The target was a HicB-like antitoxin domain-containing protein from the Patescibacteria group: MKTNTNYTFRIIIEPDEGGAFHGYVPALSGCHTFGPTIEETRKNLKDAISIYVSSLVADGECVPQDKSFESFETVTKKELEAVYA

The starting design was a 94-residue minibinder: ERFRAALPEFRQRFREAAAFAARQSPKLKEIVEGYVGEVRRVEEEEPDEAKREAAILDIMEKYVNQLEALFEELGDDYYAGDFARMKRLIADAR

Computed backbone of the complex, before any changes:
Amino acid sequence: MKTNTNYTFRIIIEPDEGGAFHGYVPALSGCHTFGPTIEETRKNLKDAISIYVSSLVADGECVPQDKSFESFETVTKKELEAVYA
Amino acid sequence: ERFRAALPEFRQRFREAAAFAARQSPKLKEIVEGYVGEVRRVEEEEPDEAKREAAILDIMEKYVNQLEALFEELGDDYYAGDFARMKRLIADAR
């Protein structure tokens, strides 16, 4: 019996000390990597995800699904001043 | 009892370390596939719970040592504490 499920995850890549980058997967606790560039960190993180998810499947554990909605919100200084007025 | 408590933590720590090493070594795939294959074989072929648990602990020890050796070969001590913890989990479960 085989599974045909594709797994999709949101990833976060952020600057790290020394000009390097740290990448992690919010839905997969402890799944992270480092790289010298954003592109290399993304590539490393994909490899990490592959191993992590394969391990979950092999152990018969649920693979978390990342179905979150993402948006960016800006709160302006003017808006903050209006609250305190 | 101790085995049942130790297995989930060992699995999670091993998974995290293995996923981190994925970028650094082609040997990692062999280690992970070997670990998974041996555990699956014991689970399918050994009906006696006590013997099955003892065999799985032996497998866990074998593969945590191989993963640790891979990190040593890479000069990477990021997960040294996790390897120590995993070995302690095995020892306590015996």

The site joined a helical face of the target, running from N44 through I51 and Y52 to D59, with strand residues H32, T33 and F34 and loop residues S29, G30 and E61. The binder met it mainly with helix 1, supported by helix 2 and a loop carrying Y78 and Y79. All structures and outcomes here were predicted by computation, and none was tested by experiment. Each variant was built on and compared with the current lead, initially the starting design.

## Variant 1: Q12V, A19V, R23M

The variant carrying Q12V, A19V and R23M was predicted to be a weaker binder. In helix 1, Q12 had hydrogen-bonded to the target's Y52 and S29 backbone, A19 had rested against target A48, I51 and Y52, and R23 had hydrogen-bonded to target T33. Nonpolar replacements could not supply those bonds, but no reliable pose emerged to show which swap mattered.

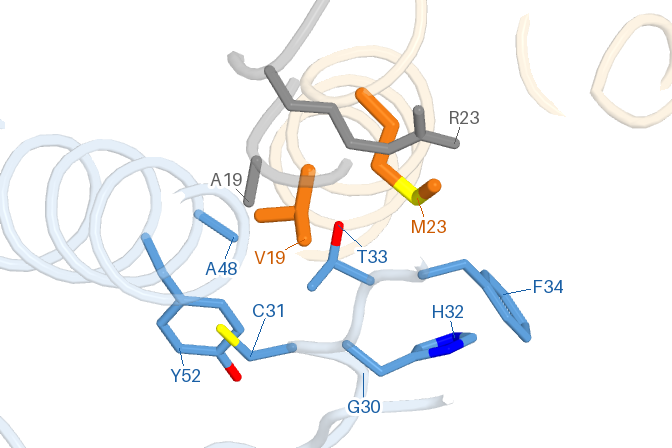
Binder swaps A19V and R23M near target T33, A48 and Y52, with old side chains gray, new ones orange and target residues blue. Each close-up shows one of several predicted models, with close polar atoms joined by dashes; the text goes by what most predictions agree on, which may be fewer bonds.

## Variant 2: L28V

The computed verdict on L28V was strongly stabilizing for binding, and it became the current lead. The leucine in helix 2 had leaned on target I51, which the shorter valine only grazed. Binder A22 also lost its packing against that residue. These diminished contacts did not explain the large gain.

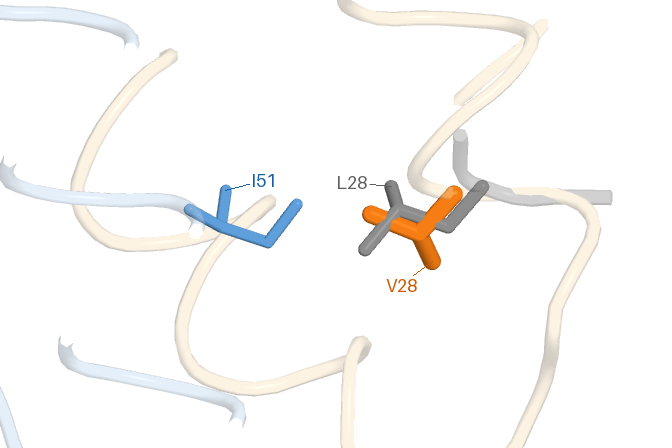
Binder swap L28V beside target I51.

## Variant 3: R15L, R23D, K29W

Predicted binding under R15L, R23D and K29W was severely impaired. Binder R15 had lain along target Y52, S55 and L56, hydrogen-bonding to S55 and forming salt bridges with D59 and E61, while binder K29 had only brushed target I51. No dependable pose was found. Losing the salt bridges, or placing aspartate near target D47, could have contributed.

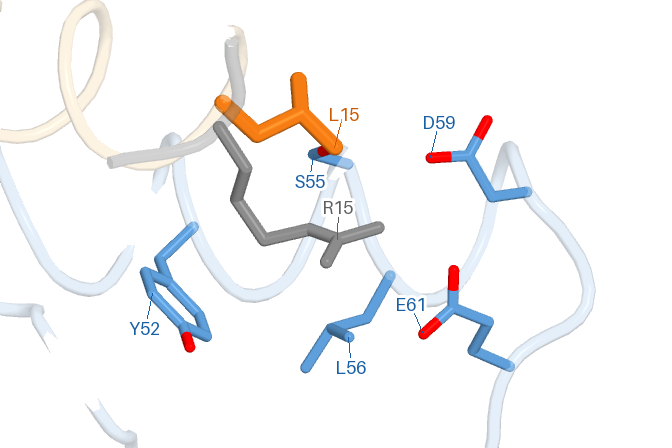
Binder swap R15L, overlaid on the earlier pose, near target Y52, S55, D59 and E61.

## Variant 4: A18F

The sequence containing A18F was modelled as binding far more loosely. The alanine in helix 1 had scarcely reached target I51, whereas phenylalanine pressed against it. Added hydrophobic contact often helps, so the loss suggested that the ring was too bulky for the helix to seat well.

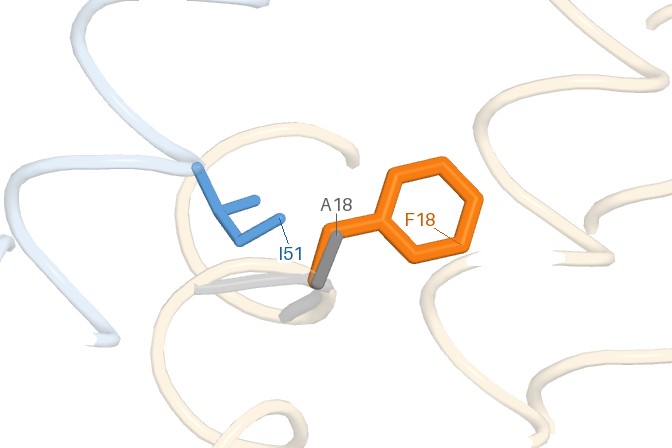
Binder swap A18F beside target I51.

## Variant 5: R11L, A18I, Y35H

Calculations indicated that R11L, A18I and Y35H strongly disfavored complex formation. Binder R11 had formed a salt bridge with target D59, while binder A18 and Y35 had lightly touched target I51 and D59, respectively. The variant could not be placed reliably, leaving lost charge and added bulk at position 18 as possible causes.

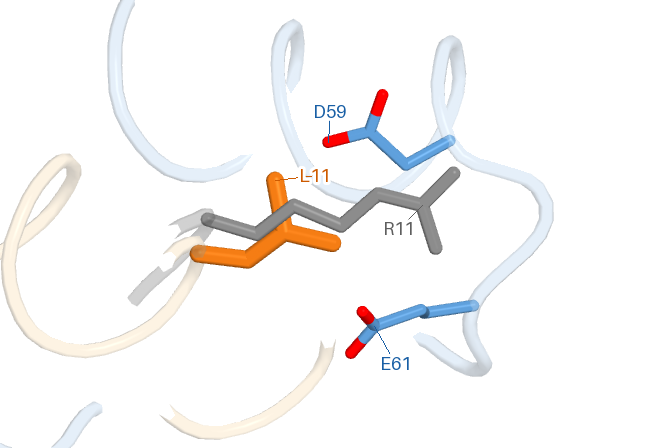
Binder swap R11L near target D59 and E61.

## Variant 6: R23S

R23S gave a stronger predicted binder and was carried forward. Serine gave up arginine's hydrogen bond to target T33 but sat against target N44 and D47, and binder A22 regained its packing on target I51. A compact polar side chain may have let this part of helix 1 settle closer.

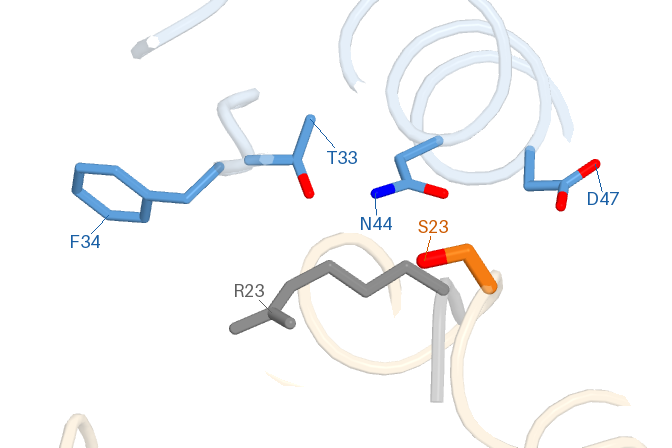
Binder swap R23S among target T33, F34, N44 and D47.

## Variant 7: E16Q, F20Q, A22F

Together, E16Q, F20Q and A22F were computed to be strongly destabilizing for binding. Binder E16 had contacted target G30, F20 had covered the target strand from H32 to F34, and A22 had fitted against target D47 and I51. Removing one ring or crowding in another might have been responsible, but no trustworthy pose was available.

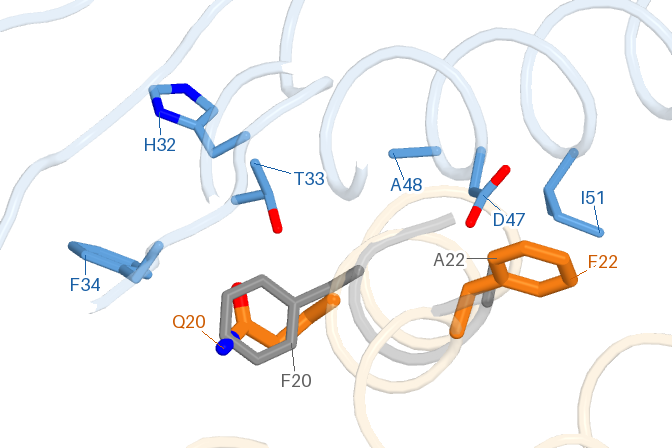
Binder swaps F20Q and A22F near target H32, F34, D47 and I51.

## Variant 8: R15H, A19W, S23T

Modelled binding under R15H, A19W and S23T was greatly impaired, and the pose became uncertain. Histidine, shorter and mostly neutral, was unlikely to retain arginine's salt bridges to target D59 and E61. Tryptophan probably overfilled alanine's place against target A48 and Y52. The milder swap to threonine, beside target N44 and D47, could not be judged separately.

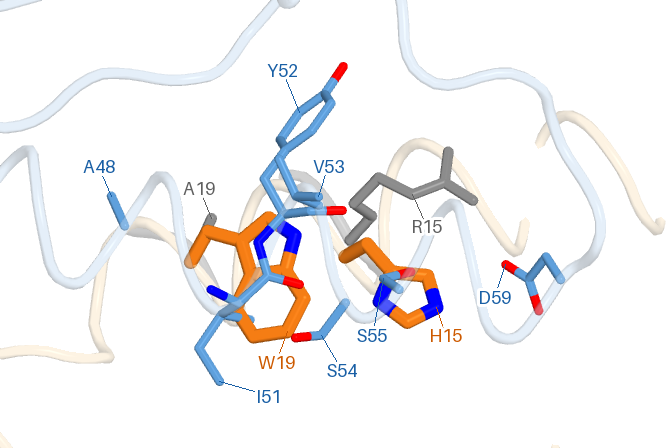
Binder swaps A19W and R15H, overlaid on the earlier pose, near target A48, Y52, S55 and D59.

## Variant 9: D92E

The sequence containing D92E was predicted to bind about as tightly as the current lead, and the swap was not kept. Neither acid at this helix 4 position made lasting contact with the target, consistent with a conservative change outside the interface.

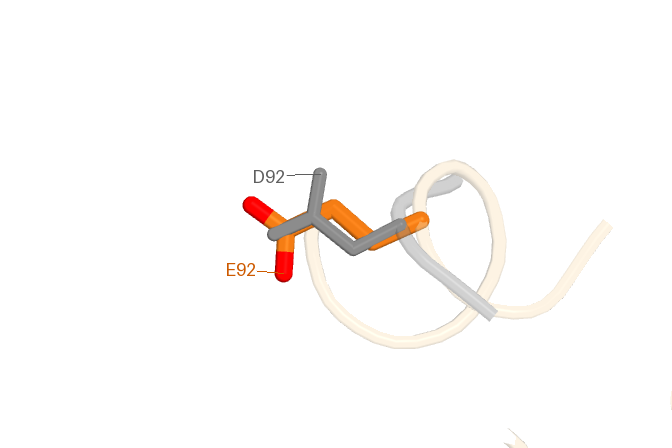
Binder swap D92E, with no target residue close enough to draw.

## Variant 10: A19Y, V28F, R40L

In the calculations, A19Y, V28F and R40L weighed heavily against complex formation. In the current lead, neither V28 nor R40 touched the target steadily, whereas A19 nestled against target A48 and Y52. Crowding by tyrosine was therefore plausible, although without a credible pose the helix 2 swaps could not be excluded.

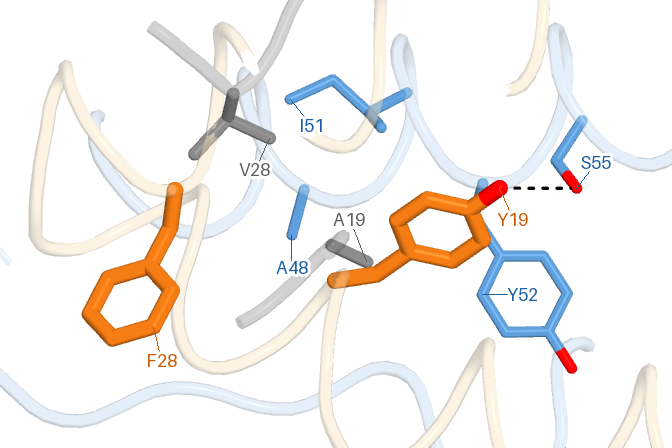
Binder swaps A19Y and V28F near target A48, I51, Y52 and S55.

## Variant 11: A19F, F20H, Y78Q

With A19F, F20H and Y78Q, the design was expected to be a much weaker binder. The swaps enlarged the alanine facing target A48 and Y52 and put more polar groups where binder F20 and Y78 had met target H32 and F34. Either change could have disturbed the fit, and no placement was convincing.

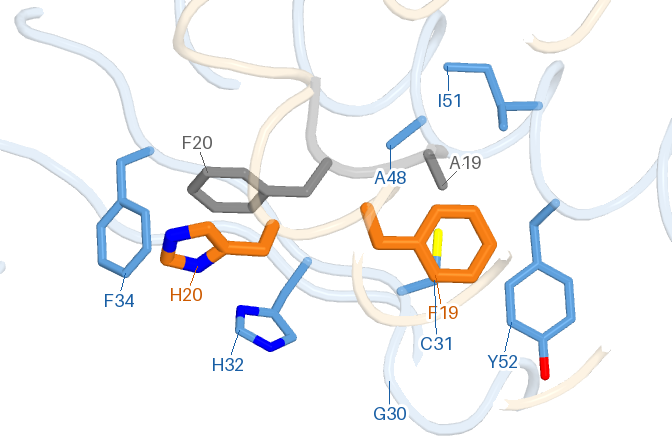
Binder swaps A19F and F20H near target H32, F34, A48 and Y52.

## Variant 12: F20S, K29W, Y79S

The predicted effect of F20S, K29W and Y79S on binding was sharply destabilizing. Serine 20 kept only a glancing contact with target H32, and serine 79 lost tyrosine's hydrogen bond to it. Tryptophan 29 gained packing against target S50 and I51, apparently too little to offset the reduced hold on the strand.

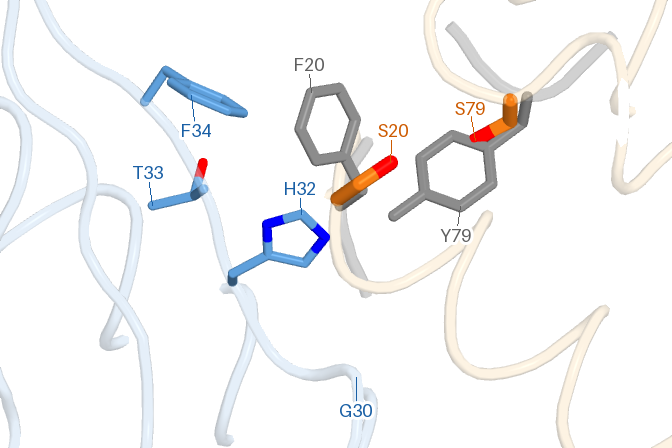
Binder swaps F20S and Y79S near target G30, H32, T33 and F34.

## Variant 13: V32M, V36H, E68D

Computed binding under V32M, V36H and E68D was improved, and all three entered the current lead. In helix 2, histidine 36 kept valine's contact with target A58 and added packing and a hydrogen bond to target S55. Methionine 32 only skimmed target I51 and S55, and position 68 in helix 3 stayed outside the interface. The new bond offered a plausible explanation, but V36H was never tried alone.

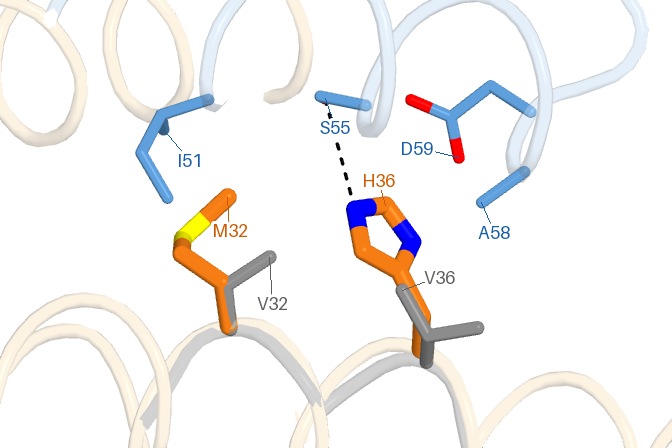
Binder swaps V36H and V32M near target I51, S55, A58 and D59.

## Variant 14: S23N

The sequence containing S23N bound with essentially unchanged tightness in the model, so serine stayed. Asparagine preserved the contacts with target N44 and D47 and added a hydrogen bond to N44. That bond may merely have repaid the cost of stripping water from its partners.

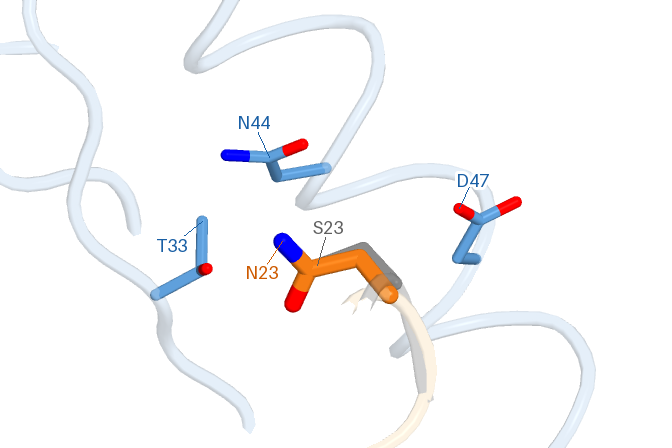
Binder swap S23N near target T33, N44 and D47.

## Variant 15: Q12N

Calculations indicated that Q12N was roughly neutral toward complex formation, and glutamine was retained. The shorter amide lost the hydrogen bonds to the target's Y52 and S29 backbone and made no persistent contact instead. Those bonds apparently contributed little net stability.

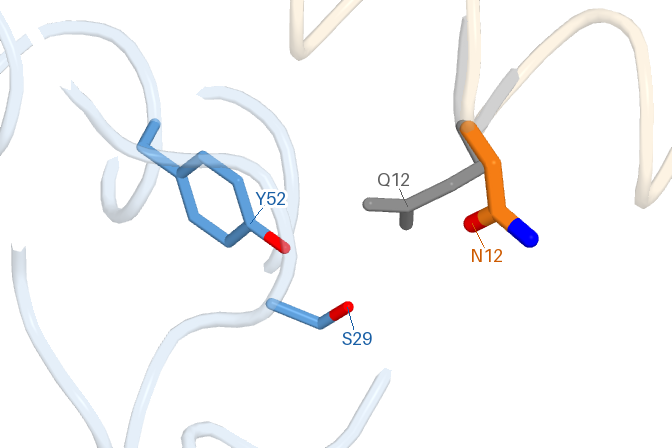
Binder swap Q12N near target S29 and Y52.

## Variant 16: R15Y

As a variant of the current lead, R15Y was a weaker predicted binder. Tyrosine touched target S55 and hydrogen-bonded to D59, but lost arginine's salt bridges and its packing against target Y52 and L56. Binder R11 gained a salt bridge to target E61, seemingly an incomplete substitute for arginine's charge and reach at position 15.

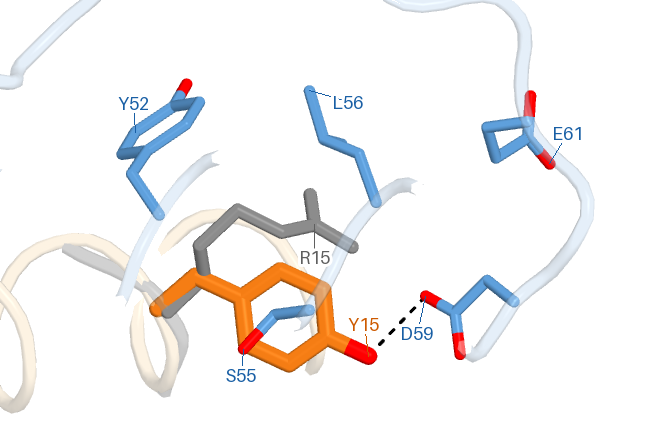
Binder swap R15Y among target Y52, S55, L56, D59 and E61.

## Variant 17: S23G, K51A, Y78E

The computed verdict on S23G, K51A and Y78E was about neutral for binding, and none was kept. Glycine 23 barely reached target N44 and D47, glutamate 78 lost tyrosine's packing on target H32 and F34, and binder position 51 remained out of contact. Other contacts may have compensated: the backbone of binder F20 hydrogen-bonded to target T33, binder Q24 met target F34, and binder M32 settled onto target I51.

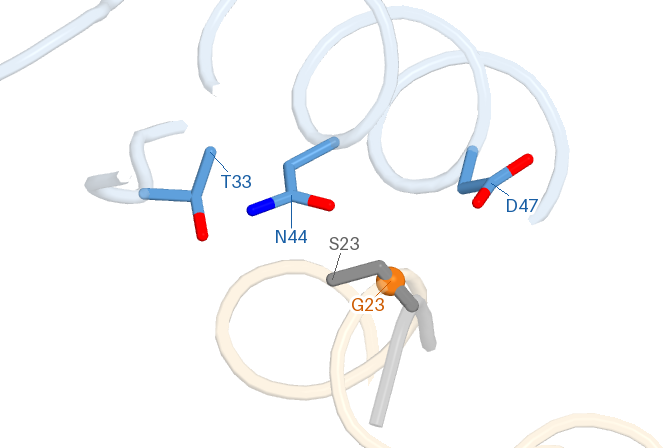
Binder swap S23G near target T33, N44 and D47.

## The resulting design

The best design overall was variant 13, which carried R23S, L28V, V32M, V36H and E68D and ranked far above the start in predicted binding: ERFRAALPEFRQRFREAAAFAASQSPKVKEIMEGYHGEVRRVEEEEPDEAKREAAILDIMEKYVNQLDALFEELGDDYYAGDFARMKRLIADAR

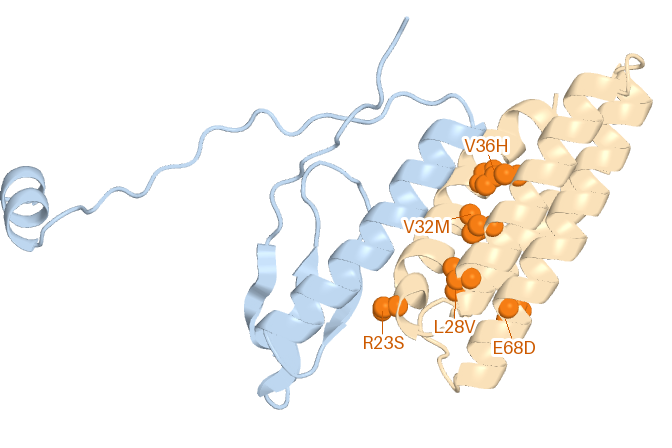
The final complex, with the target pale blue, the binder pale orange and side chains differing from the start as orange spheres.

Along the target helix, the predictions favored arginine at binder position 15, and less certainly at 11, facing the acidic patch of D59 and E61. They favored alanine at binder positions 18, 19 and 22, near target A48, I51 and Y52, though only position 18 was varied alone. Binder position 23 suited a compact polar residue, serine or asparagine, and position 28 suited valine over leucine. Histidine at 36, bonded to target S55, belonged to a favorable combination.

On the target strand, the predictions favored aromatic cover from binder F20, supported by Y79, although that evidence came from combined swaps. Binder Q12, and Y78 in one combination, appeared replaceable. The changes to avoid, by these predictions, were adding bulk to the close-fitting face of helix 1, removing positive charge opposite the acidic patch, and stripping the rings from positions 20 and 79.